The target was a leucine-rich repeat and calponin homology domain-containing protein 1-like from Neoptera, possibly a single domain of it: MAVLTNMNLTSQSQVHLARSLERILEEAHLSGELNLSGRKLKDFPNSGGKYDLSDSVIVDLSKNRFIELPLEITNFWSLERLSCHHNNIKSVPDSVLFLQSLIYLDLS

The starting binder was a nanobody of 115 residues, numbered sequentially rather than by an antibody scheme: QVQLVESGGGLVQAGGSLRLSCAASGFLSSGVPMAWYRQAPGKEREWVAAIRLKNGETKYADSVKGRFTISRDNAKNTVYLQMNSLKPEDTAVYYCYVYQDKEYWGQGTQVTVSA

Predicted complex (target, then binder):
């Protein structure tokens, strides 16, 4: 039981983290608002495509570790507000031009 | 793994029409748009048109608005580009494109519009 207890603590931490991200994606799928601020992310969390985020209107990726604007954002044709400040963004993909509803963009 | 196969390219006189097809195989989420890009000799690749598979919403580059129509057949996982009133400036290799888990490009189909 000691090994399972140690693995359970590690497994419970990983389960809580995975469920936290999964819950955020699920709620964003329903609300159109995706808040991933301050999560030490280098890559957009894809959840294997389980939740369709393409109708997102407000997305906050601030305070993470992105070096490029994630290409997933360019599929969000309803996106109006994108915050990506406090990252290390050095490049923006060409397809960002598809985001014709975008009225707020912060890359600082 | 997604594979994209274009067809329908060819040689056509200015003012003529062509219809391109892009058939996708593999899993493609309905929230992912399918797009056409083109590249003329000596020029950078440029976007042409895109369609959102889930609702049919379309977007067009200004250079092709009113002349090109993108459409979909979701049952066949296929997107079409109807190109009317073709001009020599439309001469290019046309590529089908999606981004899902990564970028997927077709092999391209040549469109040549003679004066």
């Amino acid at each position: 039981m000691a090994v399972l207890t140690n693995m359970n603590l590690t497994s419970q931490s990983q389960v809580h983290l995975a469920r936290s991200l999964e819950r955020i994606l699920e709620e964003a799928h329903l609300s159109g608002e995706l808040n991933l601020s301050g999560r030490k992310l280098k890559d957009f969390p894809n959840s294997g495509g389980k939740y369709d985020l393409s109708d997102s209107v407000i997305v906050d990726l601030s305070k993470n570790r992105f070096i490029e604007l994630p290409l997933e954002i360019t599929n969000f044709w309803s996106l109006e507000r994108l915050s990506c400040h406090h990252n290390n963004i050095k490049s923006v993909p060409d397809s960002v031009l598809f985001l014709q509803s975008l009225i707020y963009l912060d890359l600082s | 793994q997604v594979q994209l196969v274009e067809s329908g390219g060819g040689l056509v006189q200015a003012g003529g029409s062509l219809r391109l097809s892009c058939a996708a195989s593999g899993f493609l989420s309905s929230g992912v748009p399918m797009a056409w890009y083109r590249q003329a000799p000596g020029k950078e690749r440029e976007w042409v048109a895109a369609i959102r598979l889930k609702n049919g919403e379309t977007k067009y580059a200004d250079s092709v608005k009113g002349r090109f129509t993108i459409s979909r057949d979701n049952a066949k996982n296929t997107v079409y580009l109807q190109m009317n009133s073709l001009k020599p400036e439309d001469t290019a290799v046309y590529y089908c494109y999606v981004y899902q888990d990564k970028e997927y490009w077709g092999q391209g189909t040549q469109v040549t519009v003679s004066a």

The site on the target comprised helical residues, including Leu71, Glu72, Asn75, Asp94, Ser95, Leu97 and Phe98, and loop residues, including Asn46, Asp52, Ser54, Asp55, Trp77 and Gln100. All structures and binding effects described here were computed, and none was measured. Each trial introduced mutations into the baseline, the best binder up to that point.

In the first trial, the p.Pro33Val + p.Lys59Ile variant was predicted to bind far better than the starting design. In CDR1, Pro33 had rested on the target's Asn75 and Trp77; valine kept Trp77, reached Phe98 and formed a backbone hydrogen bond to Asn75. In CDR2, isoleucine gave up the hydrogen bond from Lys59 to the target's Gln100 but packed against Trp77, Phe98 and Gln100. Branched hydrocarbon side chains probably suited this aromatic surface, although their contributions could not be separated. The variant became the baseline.

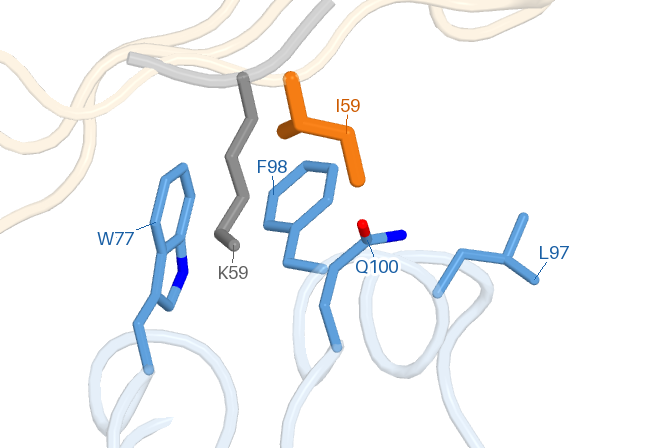
The p.Lys59Ile mutation beside target Trp77, Phe98 and Gln100, with the old side chain gray, the new one orange and target residues blue. Each close-up shows one of several predicted models, with close polar atoms joined by dashes; the discussion ignores those that don't recur across predictions.

According to the prediction, p.Val33Ala + p.Lys54Arg made the binder far worse at holding the target. Alanine retained only the contact with target Phe98. In CDR2, Lys54 had formed salt bridges with the target's Asp52 and Asp55, which arginine failed to reproduce, and the binder's Arg52 also lost its bridge to Asp55. Preserving the charge thus did not preserve the network.

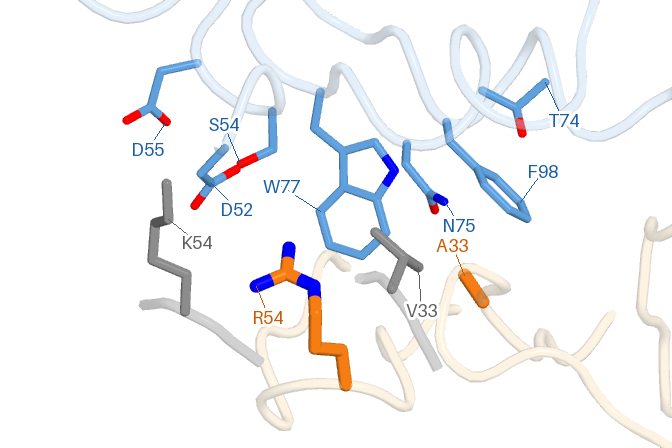
The p.Val33Ala + p.Lys54Arg mutations near target Asp52, Asp55, Trp77 and Phe98.

The p.Gly31His + p.Val32Leu + p.Tyr99Asp combination was expected to weaken the complex greatly. No reliable binding arrangement emerged, leaving the cause uncertain. The two CDR1 residues had only grazed the target, whereas Tyr99 in CDR3 had packed on target Leu71 and hydrogen-bonded to Glu72, a carboxylate that aspartate might repel.

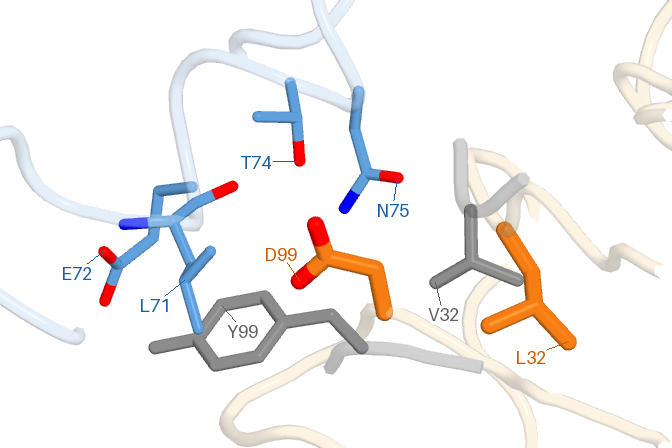
The p.Tyr99Asp + p.Val32Leu mutations, laid onto the earlier pose, near target Leu71, Glu72 and Asn75.

Predicted affinity after p.Thr58Asp + p.Ile59Leu + p.Tyr99Leu stood about level with that of the baseline, which was retained. Position 58 remained peripheral, and Leu59 covered the same target residues as isoleucine, suggesting that either aliphatic shape would serve. Leu99 lost the target's Glu72 but kept the Leu71 contact and a backbone hydrogen bond to Asn75.

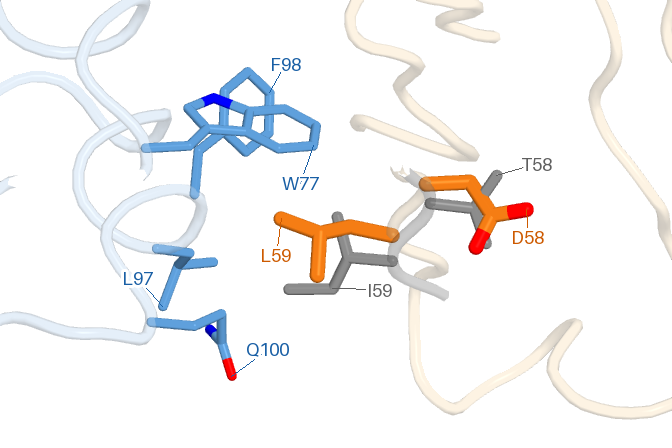
The p.Ile59Leu + p.Thr58Asp mutations near target Trp77, Phe98 and Gln100.

The p.Val33Ala + p.Tyr97Trp pair kept modelled affinity near baseline and was not adopted. Ala33 lost the target's Phe98, but tryptophan in CDR3 reached that ring, where Tyr97 had only brushed target Leu71. The larger side chain may have compensated for the smaller one.

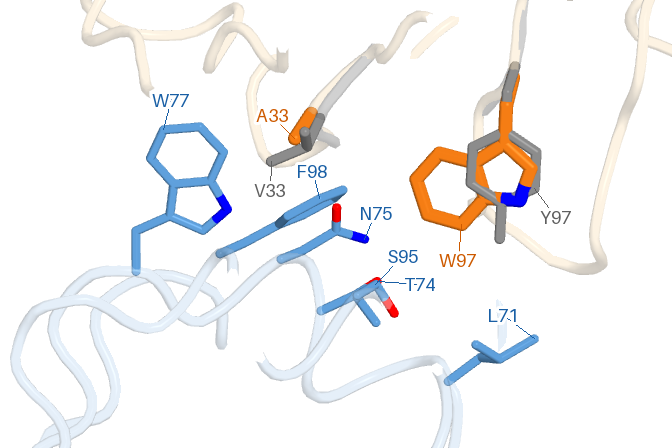
The p.Val33Ala + p.Tyr97Trp mutations near target Asn75, Trp77 and Phe98.

The binder was next altered by p.Arg52Thr + p.Tyr97Arg, and its predicted grip loosened greatly. Arg52 in CDR2 had hydrogen-bonded to the target's Ser54, formed a salt bridge with Asp55 and packed on Trp77. Short, uncharged threonine kept only the packing. A new hydrogen bond from Arg97 to target Thr74 apparently could not make up the loss.

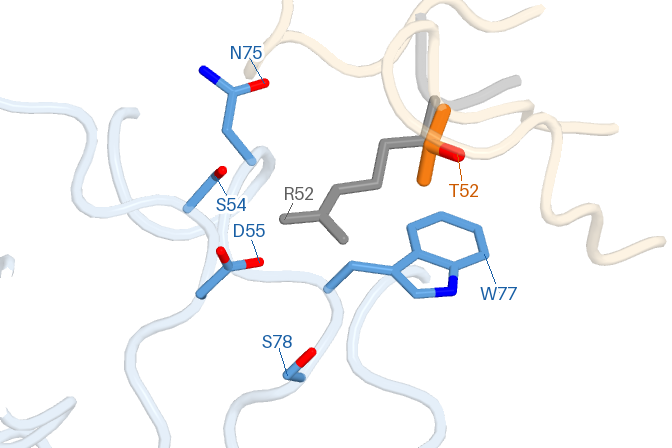
The p.Arg52Thr mutation beside target Ser54, Asp55 and Trp77.

The p.Gly31Asp + p.Ala50Gly variant was predicted to bind far worse. Its placement on the target was unresolved, so any explanation was tentative. Aspartate introduced negative charge near the target's Asp52, while glycine removed the CDR2 methyl group that had touched Trp77 and Phe98.

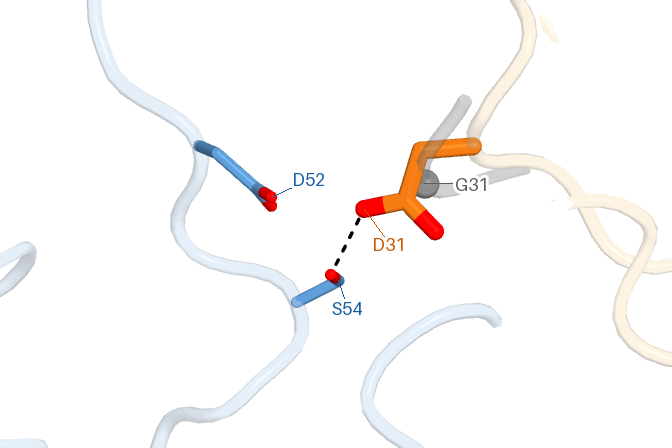
The p.Gly31Asp mutation near target Asp52 and Ser54.

According to the prediction, p.Ser30His + p.Ala50Val + p.Tyr97Met left the binder worse at holding the target. His30 in CDR1 made closer contact with target Asp52, Met97 found no stable partner, and Val50 touched the same rings as alanine. However, the binder's Val33 lost target Phe98, and its Tyr99 shifted away from Glu72. Added bulk at position 50 may have disturbed the neighbouring packing.

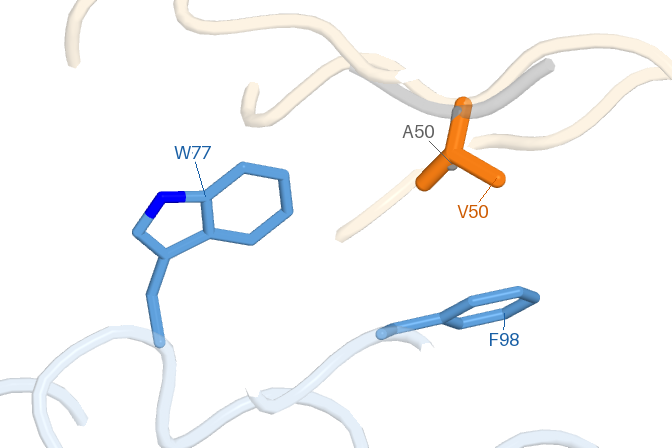
The p.Ala50Val mutation against target Trp77 and Phe98.

The p.Glu57Asp + p.Ile59Lys pair was expected to weaken the complex greatly. Both CDR2 positions kept their target partners, Trp77 for position 57 and Trp77, Phe98 and Gln100 for position 59, while Lys54 lost a hydrogen bond to target Ser54. These contacts hardly explained so large an effect, although returning a charged group to the aromatic patch may have been costly.

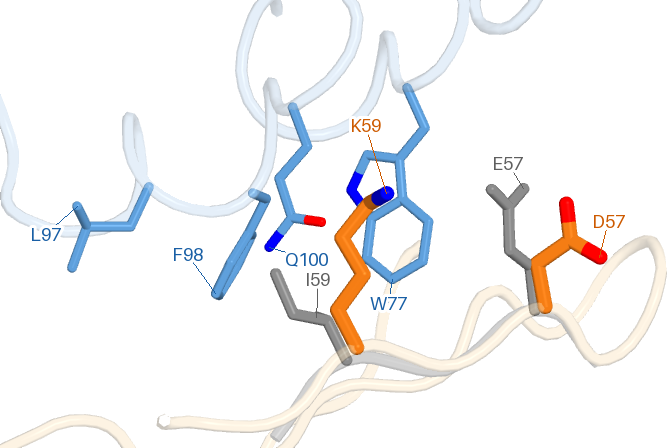
The p.Ile59Lys + p.Glu57Asp mutations near target Trp77, Phe98 and Gln100.

Computed affinity after p.Arg52Val + p.Lys54Asn + p.Ile59Ser stood below that of the baseline. The salt bridges to the target's Asp52 and Asp55 disappeared, and Ser59 exchanged broad packing for a hydrogen bond to the Phe98 backbone. The framework residues Tyr37 and Trp47 gained contacts along the target's Asp94 to Phe98 helix, which perhaps cushioned the loss.

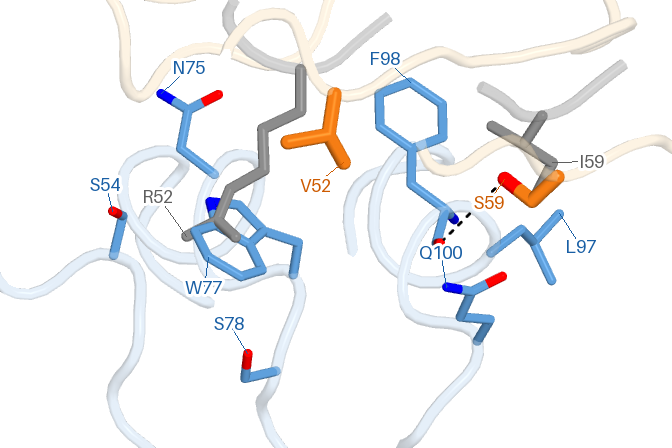
The p.Arg52Val + p.Ile59Ser mutations near target Ser54, Trp77 and Phe98.

Relative to the baseline, p.Ala50Leu + p.Tyr99Trp sharply lowered predicted affinity. No dependable model of the complex was obtained. Both mutations enlarged residues already in contact, position 50 with the target's aromatic pair and position 99 with Leu71 and Glu72, so crowding was plausible but unconfirmed.

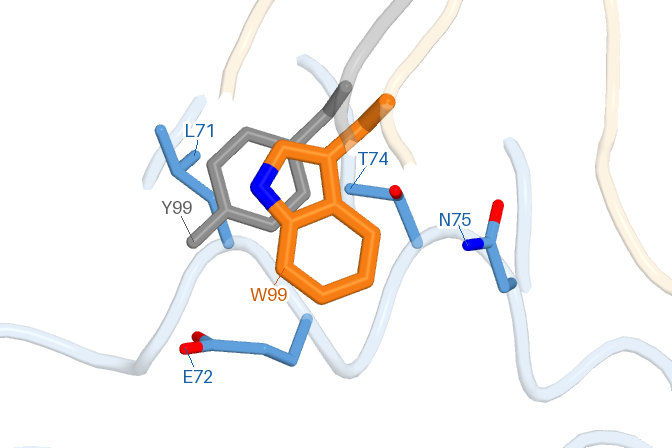
The p.Tyr99Trp mutation near target Leu71, Glu72 and Asn75.

With p.Arg52Asn + p.Tyr97Met, the modelled grip on the target loosened. Asn52 still lay against target Trp77 but bonded to neither Ser54 nor Asp55, and Met97 again lacked a steady partner. Polarity without arginine's length and charge appeared insufficient at position 52.

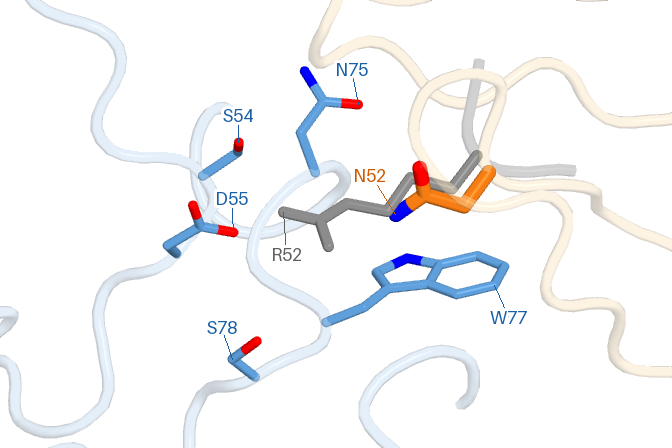
The p.Arg52Asn mutation beside target Ser54, Asp55 and Trp77.

The p.Val32Ala + p.Val33Ser + p.Ile59Lys variant was predicted to bind far worse. Position 32 remained marginal. Ser33 gained a hydrogen bond to the target's Asn75, and Lys59 one to the Phe98 backbone, but both stopped packing against Phe98. Polar bonds seemed a poor exchange for covering that ring.

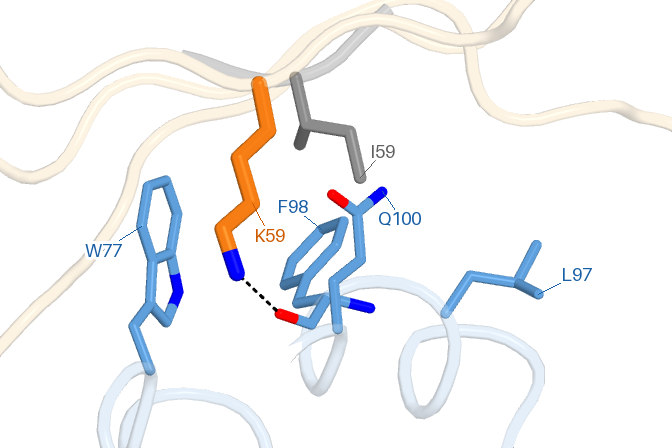
The p.Ile59Lys mutation beside target Trp77, Phe98 and Gln100.

According to the prediction, p.Tyr99Leu + p.Glu103Thr made the binder far worse at holding the target. Leu99 again lost the target's Glu72, and Thr103 in CDR3 scarcely reached Leu71, on which glutamate had packed. Since Leu99 had been tolerated earlier, suspicion fell on the shortening at position 103 or on the combination.

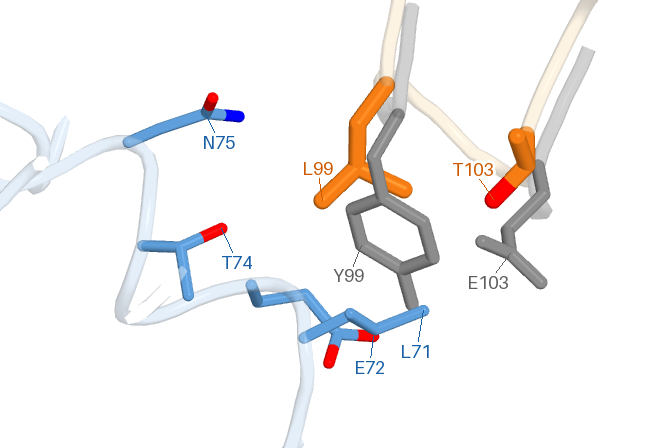
The p.Tyr99Leu + p.Glu103Thr mutations near target Leu71 and Glu72.

The p.Val32Gly + p.Asp101Gly pair was expected to leave the strength of the complex roughly unchanged, and the baseline stayed. Neither position engaged the target appreciably before or after. Elsewhere, Tyr99 lost target Glu72 while framework Arg45 gained a salt bridge to target Asp94, shifts that may have offset each other.

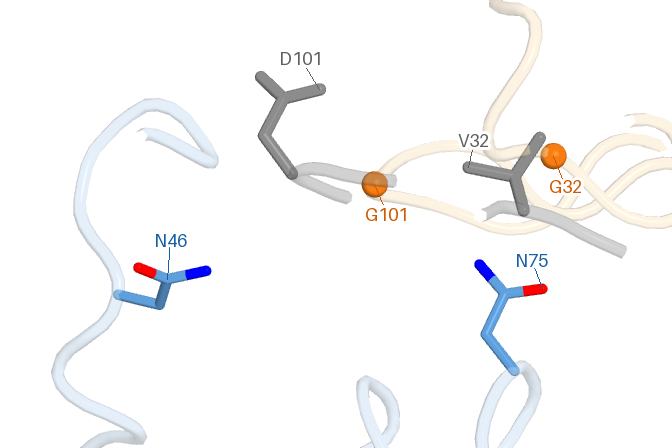
The p.Val32Gly + p.Asp101Gly mutations near target Asn46 and Asn75.

Predicted affinity after p.Glu57Asp + p.Tyr99Pro stood above that of the baseline, and both mutations were carried forward. Asp57 stayed on target Trp77. Proline gave up the target's Leu71 and Glu72, kept the backbone hydrogen bond to Asn75 and touched Ser95. The binder's Tyr37, Trp47 and Tyr97 gained contacts with target Asp94, Leu97 and Ser95, respectively, suggesting that a compact, rigid residue let it settle against that helix. The tolerance of Asp57 here also pointed to Lys59 as the likelier liability in their earlier pairing.

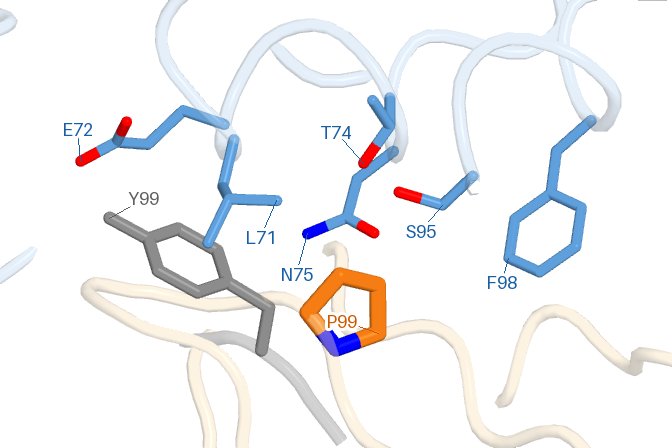
The p.Tyr99Pro mutation near target Leu71, Glu72, Asn75 and Ser95.

Against this new baseline, p.Lys54Tyr + p.Pro99Thr greatly lowered computed affinity. The variant could not be placed reliably, so the cause remained open. Tyrosine could not supply lysine's salt bridges to the target's Asp52 and Asp55, and threonine lacked proline's backbone constraint.

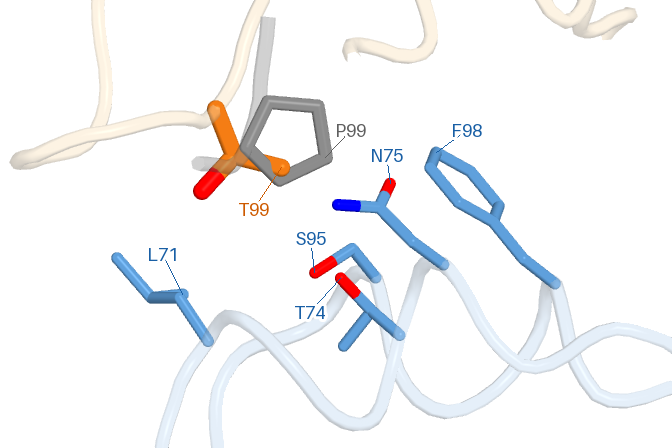
The p.Pro99Thr mutation near target Asn75, Ser95 and Phe98.

The binder was then altered by p.Phe27Trp + p.Asn55Asp + p.Asp101Lys, and its predicted grip tightened, making this the baseline. Trp27 in CDR1 remained peripheral. In CDR3, Asp101 had lain close to the target's Glu72; lysine removed that potential repulsion and packed on Asn46. The binder's new Asp55 in CDR2 sat near the target's own Asp55, an apparently unfavorable pairing, although Lys54 regained its hydrogen bond to target Ser54. No mutation could be credited individually.

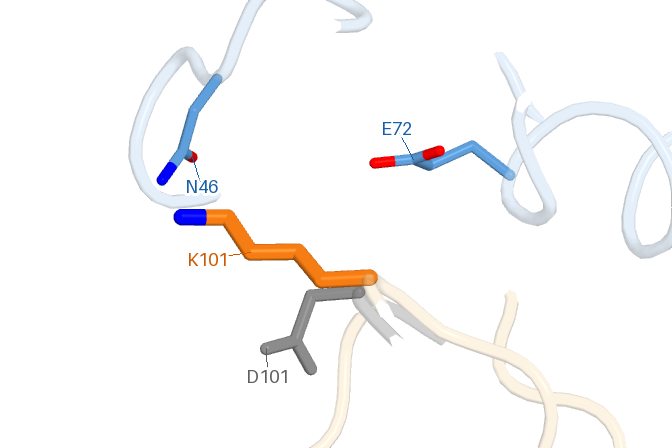
The p.Asp101Lys mutation near target Asn46 and Glu72.

The best design overall therefore carried p.Phe27Trp + p.Pro33Val + p.Asn55Asp + p.Glu57Asp + p.Lys59Ile + p.Tyr99Pro + p.Asp101Lys. Its interface was modelled with confidence, and it was predicted to bind far better than the starting design: QVQLVESGGGLVQAGGSLRLSCAASGWLSSGVVMAWYRQAPGKEREWVAAIRLKDGDTIYADSVKGRFTISRDNAKNTVYLQMNSLKPEDTAVYYCYVPQKKEYWGQGTQVTVSA

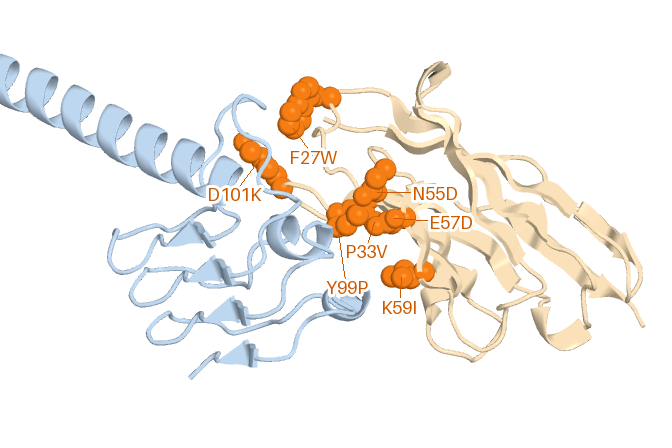
The whole final complex, with the target pale blue, the binder pale orange and side chains differing from the start as orange spheres.

Taken together, the predictions favored hydrophobic cover over the target's Trp77 and Phe98, supplied by the binder's Val33, a small Ala50 and isoleucine or leucine at position 59, with support from framework Trp47. They also favored Arg52 and Lys54 opposite the target's acidic Asp52 to Asp55 loop, since every variant replacing either fared worse. In CDR3, the preferred arrangement had Pro99 bonded through its backbone to target Asn75, Tyr97 against Ser95 and Phe98, Glu103 on Leu71 and, more tentatively, lysine at position 101. Because mutations were always combined, the features to avoid were likewise inferred: polar or charged residues at binder positions 33 and 59, a change of size at position 50, replacement of Gly31, and any loss of the two long, basic side chains in CDR2.